The binder studied here covers a surface of a bacterial GIY-YIG nuclease family protein where a loop and the strand that follows it lie beside the C-terminal helices. The surface mixes lysines and arginines with polar and hydrophobic side chains.

Target sequence: MYYVYILQSKKNQSLYIGYTTDIEKRLTEHNSGKSQATRPFRPYELIYYEAFVNMKDAKSREEYLKSGWGRRTINKMLKNYFL

The binder is a 115-residue nanobody, and its starting sequence is: QVQLQESGGGLVQPGGSLRLSCAASGSSFSDYLLGWYRQPPGKQREWVATITAYGKTRYADSVKGRFAISRDNAKNTVYLQMNDLKPEDTAVYYCNANYFGDSSWGQGTQVTVSS

The two are predicted to dock like this:
């Protein structure tokens, strides 16, 4: 399975969107400081993920979620979490 | 993309108050995570407060209970109300609009807390 996931910083509430084949391992890498992009505002919490059987579909979804339209989508689909 | 401009900084005595404003231009202001950061003299920029698109707030421990972040989406403006100011709050204050990897920063406004 190919996963597209969303993390939120427990410090400053910032979001991180990524792609992986192993969510548990990748979340551990983020919170241990292995990614420069997430290092300053650790710890991060997994708040959403989607699973795909096809890698290209997962990568296309990741690209969309990182866009301005993706921002609107995330705010709407996780509205109750962000309230 | 959004462009940000801070205002409301100045010189204030310990125990005083200031209200910072940050005006945004561009689209999609209401969808952003908005925040205030500060850079004290000789130190790295540090997080102060954030507010989500739906109004959920978080604060750094050093300002909790003294500072309040708010947003007015109709005016495309984010505010920082700063009460009970201390010399340690002296810094350049920056407004931030953030979505995944993509951050917009203002030019900053100086706040000086001194007797």
């Amino acid at each position: 399975m190919y996963y597209v996931y969303i993390l939120q910083s427990k410090k400053n509430q910032s979001l991180y969107i990524g792609y992986t084949t192993d969510i548990e391992k990748r979340l551990t890498e983020h919170n241990s400081g292995k990614s420069q992009a997430t290092r300053p505002f650790r710890p991060y919490e997994l708040i959403y993920y989607e699973a795909f059987v096809n890698m290209k579909d997962a990568k296309s979804r990741e690209e969309y979620l990182k866009s301005g339209w993706g921002r609107r989508t995330i705010n709407k689909m996780l509205k109750n979490y962000f309230l | 993309q959004v462009q940000l401009q801070e205002s409301g900084g100045g010189l204030v005595q310990p125990g005083g108050s200031l209200r910072l404003s940050c005006a945004a231009s561009g689209s999609s202001f209401s969808d952003y995570l908005l925040g205030w950061y500060r850079q004290p003299p000789g130190k790295q920029r540090e997080w102060v407060a954030t507010i989500t698109a739906y109004g959920k707030t978080r604060y750094a421990d050093s300002v909790k209970g003294r500072f309040a972040i708010s947003r007015d989406n109709a005016k495309n403006t984010v505010y920082l109300q700063m009460n009970d100011l201390k010399p340690e709050d002296t810094a350049v204050y920056y407004c931030n609009a953030n979505y995944f990897g993509d951050s917009s920063w203002g030019q900053g406004t100086q706040v000086t807390v001194s007797s």

Residues are numbered sequentially along each chain, without an antibody numbering scheme. All structures and outcomes here come from computation, and none from measurement. Each variant is built on, and compared with, the best design so far, called the reference. Replacements are always in the binder.

## Variant 1: D31Q+Y32H

In CDR1, D31 forms a salt bridge with target R72, touches R71 and bonds through its backbone to N75, while Y32 rests against target R71 and hydrogen-bonds to it. Replacing them with glutamine and histidine gives a large predicted loss. The model no longer places the binder reliably. Losing a negative charge and a tyrosine beside two arginines could explain this, though the two effects cannot be separated.

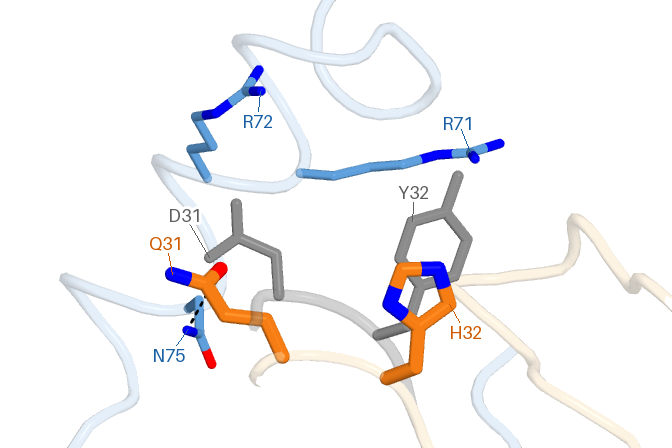
D31Q+Y32H beside target R71, R72 and N75, with old side chains in gray, new ones in orange and target residues in blue. In every panel, a dashed line is a polar contact in that particular model; only those that persist from model to model count as bonds in the text.

## Variant 2: R58N

R58, in CDR2, hydrogen-bonds to the backbone of target K10 and lies against Q13. With asparagine here, predicted affinity is much lower. The binder's position becomes uncertain, plausibly because asparagine is too short to reach the target loop as arginine does.

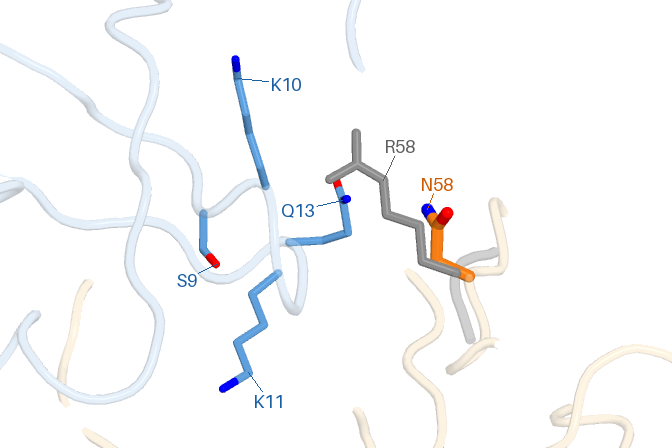
R58N near target K10, K11 and Q13.

## Variant 3: Y99F

Y99, in CDR3, sits against target K66, R71 and I74 and hydrogen-bonds to the backbone of L65 and R71. Removing its hydroxyl leaves predicted affinity about the same, so the reference keeps tyrosine. F99 loses the hydrogen bonds but retains the other three contacts and also touches target I17. The ring therefore seems to matter more than the hydroxyl.

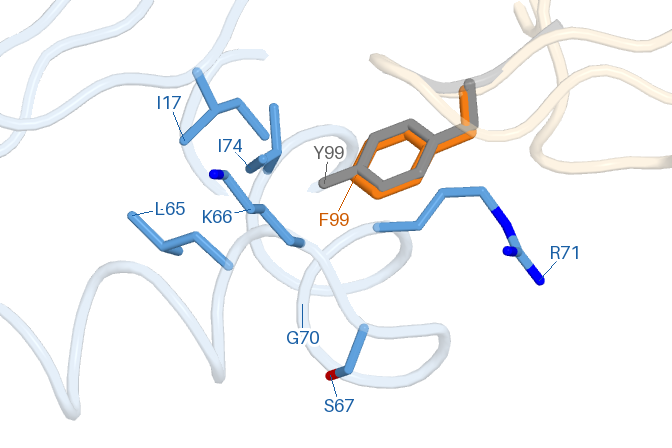
Y99F among target I17, L65, K66, R71 and I74.

## Variant 4: R58Q

Glutamine, one carbon longer than asparagine, now replaces the arginine that contacts target K10 and Q13. This is predicted to weaken binding greatly, and no dependable binding arrangement emerges. Both amides are shorter than arginine and uncharged, so reach, charge or both may be what is missing.

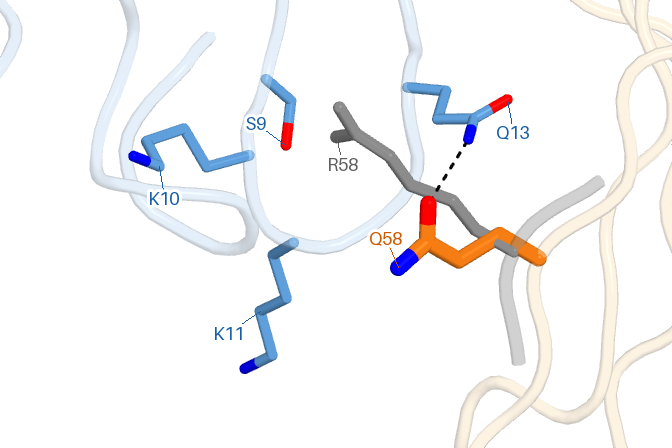
R58Q near target K10, K11 and Q13.

## Variant 5: T52N

T52, in CDR2, makes a simple contact with target Q13. The asparagine variant is predicted to bind more tightly and becomes the reference. N52 trades that contact for a hydrogen bond to the backbone of target F82. Its amide extends farther than a threonine hydroxyl, which probably lets it tie CDR2 to the target's C-terminal end.

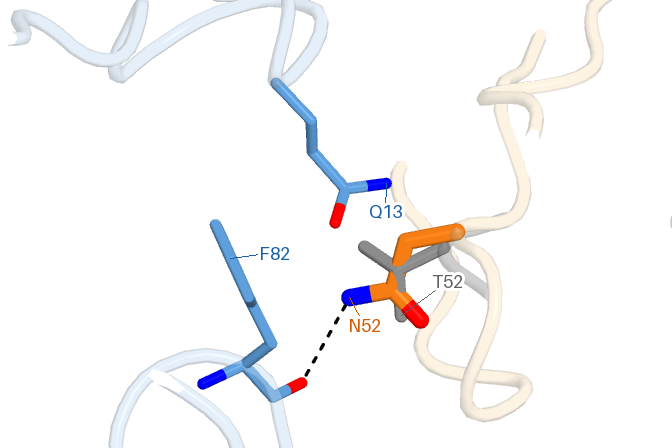
T52N with target Q13 and F82.

## Variant 6: S28K+Y54L

S28, in CDR1, has no lasting contact with the target. Y54, in CDR2, nestles among target N75, K79, F82 and L83 and hydrogen-bonds to the N75 backbone. Lysine and leucine at these positions are predicted to impair binding severely, leaving the complex poorly defined. Leucine lacks tyrosine's broad ring and hydroxyl, but a lysine added near a positively charged surface could also contribute.

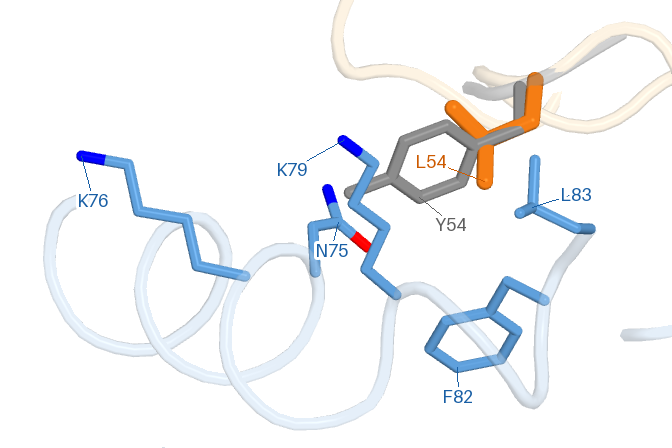
Y54L among target N75, K79, F82 and L83.

## Variant 7: K56F

K56, in CDR2, hydrogen-bonds to target Q13 through its own backbone. Phenylalanine here brings a large predicted loss, with no trustworthy placement of the binder. The contacts do not explain this, since phenylalanine has the same backbone groups.

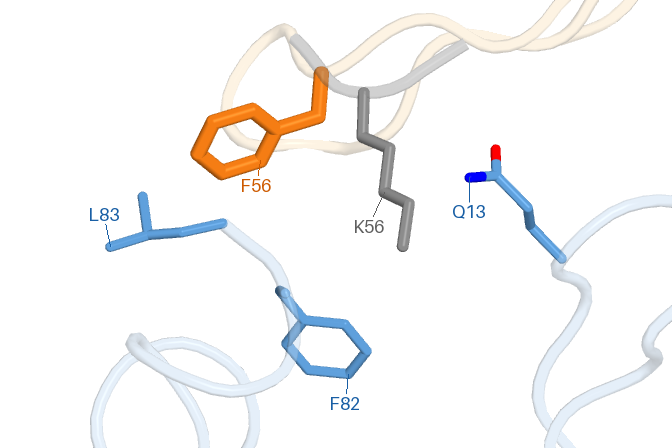
K56F near target Q13, F82 and L83.

## Variant 8: K56Y

Tyrosine takes the place of the same lysine, whose backbone bonds to target Q13. Predicted affinity is far lower, and the model cannot settle on a complex. Adding a hydroxyl to the ring does not help, which suggests that this position prefers a flexible, positively charged side chain to an aromatic one.

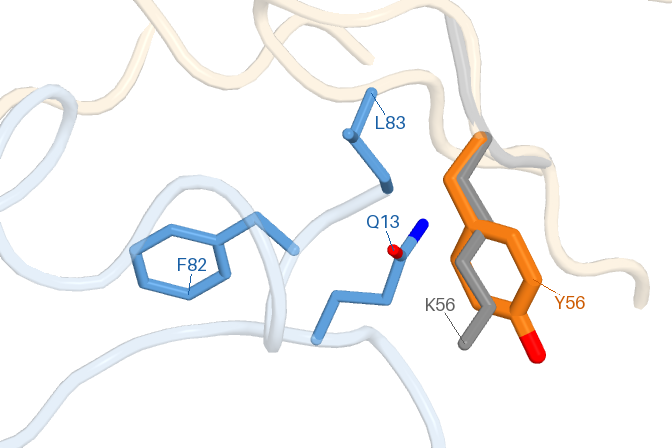
K56Y, laid onto the earlier design's pose, near target Q13, F82 and L83.

## Variant 9: Y54S+F100I

Serine replaces the tyrosine that spans target N75, K79, F82 and L83. Isoleucine replaces F100, in CDR3, which lies against target Y16, I17 and K66. The variant is predicted to bind more weakly. S54 touches only L83 and I100 loses Y16, although binder N52 gains a hydrogen bond to target Q13. Both new side chains cover less of the target, which likely outweighs the added bond.

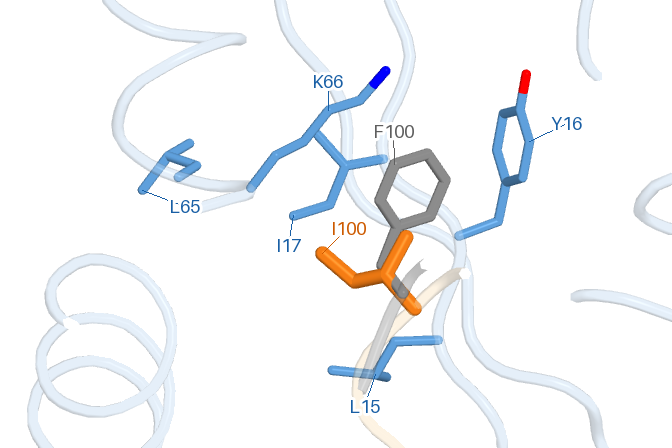
F100I beside target Y16, I17 and K66.

## Variant 10: Y32F+T50G

Y32 hydrogen-bonds to target R71. T50, in CDR2, touches target N12 and forms hydrogen bonds with the N12 backbone and with Q13. Changing them to phenylalanine and glycine is predicted to weaken binding sharply, and the binder's placement becomes unreliable. Each replacement removes a hydroxyl from a hydrogen-bonding residue, and glycine may also loosen the binder's backbone, so either could be responsible.

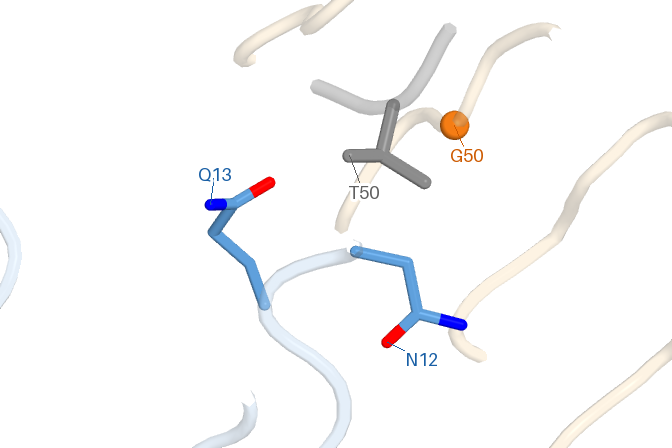
T50G beside target N12 and Q13.

## Variant 11: T50R

This time T50 alone is changed, putting arginine at its close contact with target N12 and Q13. The result is a large predicted loss, without a well-defined complex. Threonine makes its bonds at short range, and a long, charged side chain probably cannot fit the same space.

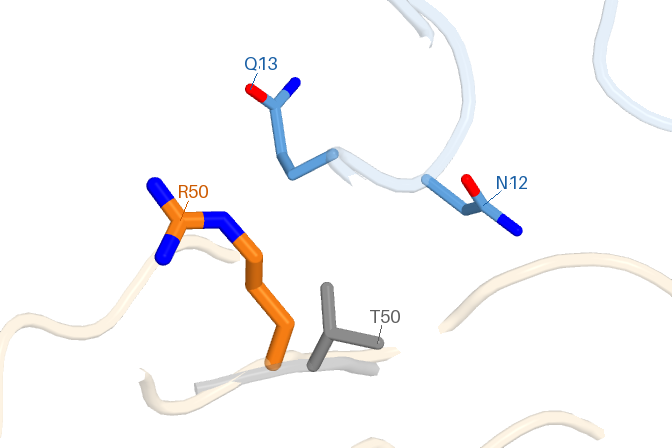
T50R beside target N12 and Q13.

## Variant 12: Y54R+F100L

Arginine replaces Y54 against target N75, K79, F82 and L83, and leucine replaces F100 against Y16, I17 and K66. Predicted affinity is much lower, and the model is unsure where the binder sits. R54 would bring positive charge close to target K79, a plausible cost, although the leucine's share is unknown.

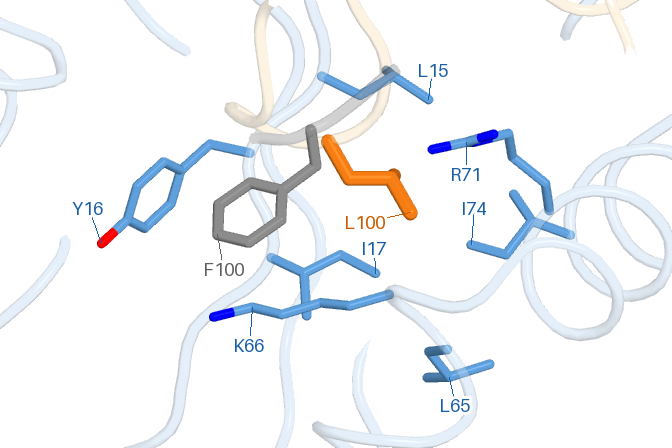
F100L near target Y16, I17 and K66.

## Variant 13: N52G+Y54S

N52 bonds to the backbone of target F82, and Y54 touches that residue and its neighbors. Glycine and serine in their place are predicted to impair binding heavily, and no credible arrangement remains. Y54S was part of a milder predicted loss in variant 9, where N52 was present. Trimming both side chains may leave CDR2 too little hold on the target's C-terminal end.

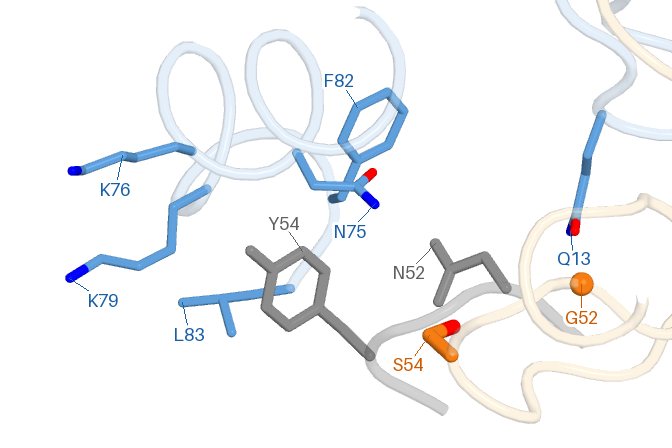
N52G+Y54S near target Q13, N75, K79, F82 and L83.

## Variant 14: S28T

Threonine adds a methyl group at S28, which has no persistent partner on the target. Predicted affinity is essentially unchanged, and the reference keeps serine. T28 forms no lasting contact either, as expected for a small change outside the interface.

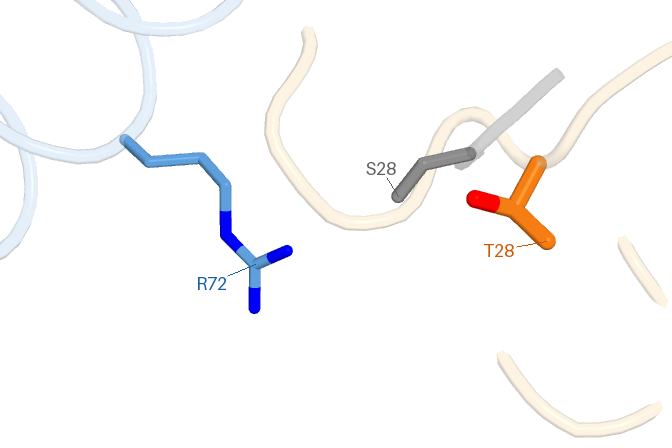
S28T with target R72.

## Variant 15: L33N+R58N

L33, in CDR1, rests against target Q13 and S14, while R58 reaches K10 and Q13. With asparagine at both positions, the variant is predicted to bind far more weakly and has no reliable orientation. R58N alone had a similar effect on the starting design, so this says little about L33.

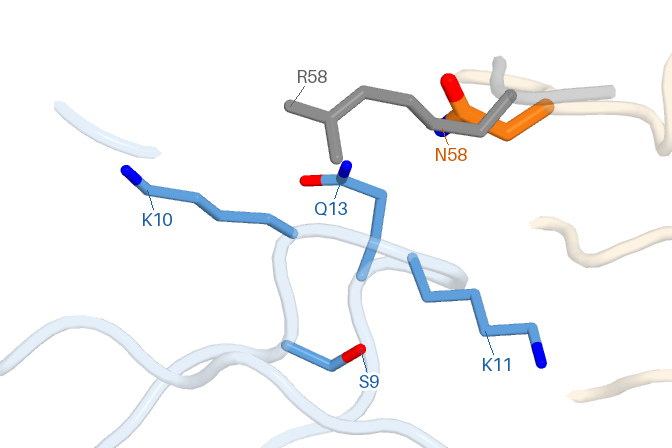
R58N near target K10, K11 and Q13.

## Variant 16: D31P

Proline replaces the aspartate that touches target R71 and R72, forms a salt bridge with R72 and bonds through its backbone to N75. Predicted affinity is lower. P31 keeps both arginine contacts and the backbone bond, and binder R58 gains a hydrogen bond to the backbone of target K11, but the salt bridge is gone. The missing charge is a likely cause, consistent with variant 1, though proline's rigidity may also matter.

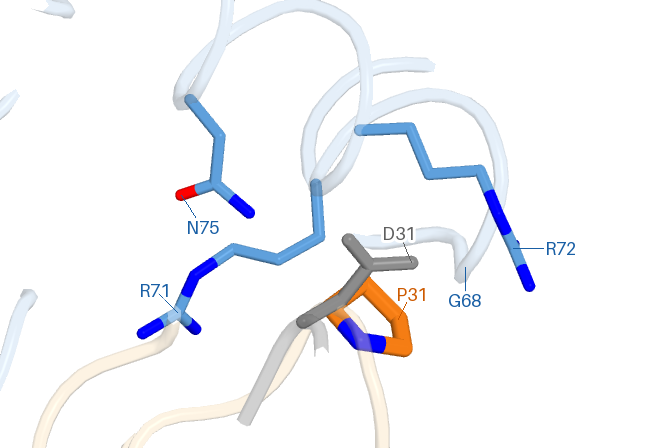
D31P beside target R71, R72 and N75.

## Variant 17: K56R+F100D

Arginine replaces K56, whose backbone bonds to target Q13, and aspartate replaces F100, which touches target Y16, I17 and K66. The pair gives a predicted gain, and both replacements enter the reference.

R56 keeps the Q13 bond and adds hydrogen bonds to the backbone of target Y81 and L83. D100 gives up Y16 but stays against I17, hydrogen-bonds to its backbone and forms a salt bridge with K66. Arginine's several hydrogen-bond donors suit exposed backbone carbonyls, and aspartate complements a nearby lysine. Either or both could account for the gain, as neither is tested alone.

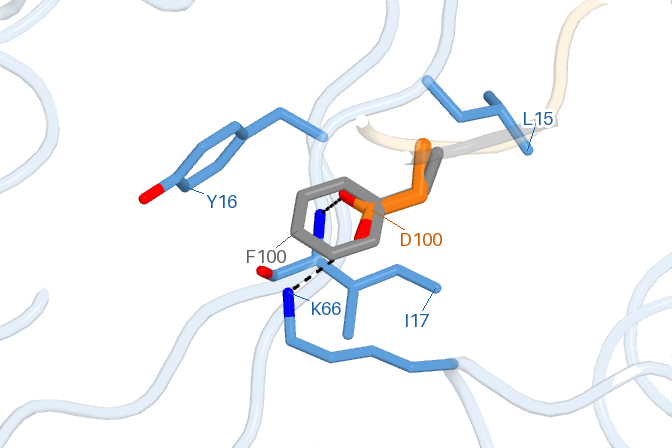
F100D beside target Y16, I17 and K66.

## Variant 18: Y54G+Y99L

Glycine replaces Y54 at target N75, K79, F82 and L83. Leucine replaces Y99, which touches target I17, K66, R71 and I74 and bonds to the L65 backbone. A large predicted loss follows, and the binder's position is left unresolved. Two rings with broad contacts are removed at once, which probably costs too much packing, though their separate shares are unknown.

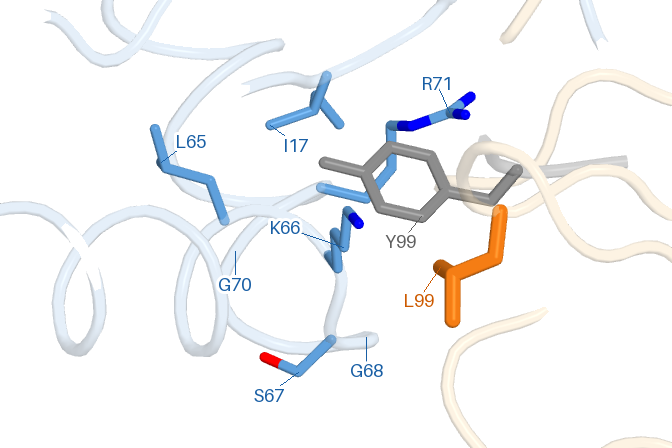
Y99L among target I17, L65, K66 and R71.

## What this target wants from a binder

The best design is variant 17, which carries T52N+K56R+F100D. It is predicted to bind much more tightly than the starting design, and its interface is modelled with confidence.

Final sequence: QVQLQESGGGLVQPGGSLRLSCAASGSSFSDYLLGWYRQPPGKQREWVATINAYGRTRYADSVKGRFAISRDNAKNTVYLQMNDLKPEDTAVYYCNANYDGDSSWGQGTQVTVSS

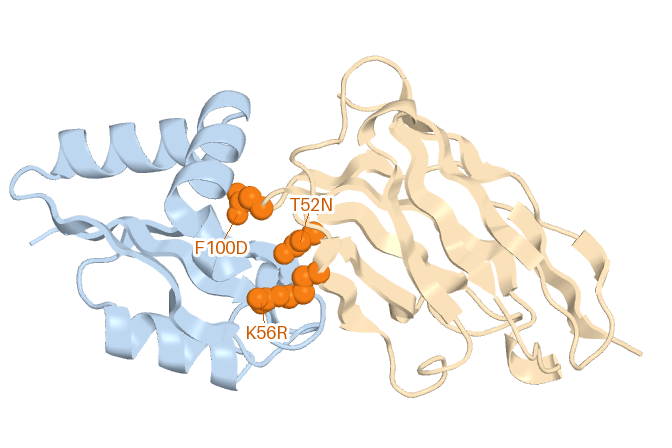
The final complex, with the target in pale blue, the binder in pale orange and the side chains that differ from the start as orange spheres.

Along the target's K10 to S14 stretch, the predictions favor a compact hydrogen-bonding residue at binder position 50 and a long, positive one at 58, here threonine and arginine. Binder L33 and the framework residues Y37 and W47 also cover this region, but none is tested alone.

At the target's C-terminal end, they favor side chains that bond to its backbone, namely N52 and the R56 that arrives together with D100. Tyrosine appears to suit position 54, as every variant replacing it shows a predicted loss, although each carries a second change.

Around target I17, K66 and R71, the predictions favor an aromatic ring at binder position 99, with or without a hydroxyl, and an aspartate at 100 when paired with R56. They also favor keeping D31 near the target's arginines, although its salt bridge is absent from the final model. Y32 retains its hydrogen bond to target R71, but is changed only in pairs.

The predictions argue against aromatic rings at 56, arginine at 50, shorter neutral amides at 58 and proline at 31. Overall, they favor keeping the tyrosines' broad contacts while adding polar groups that reach the target's exposed backbone or complement its positive charge.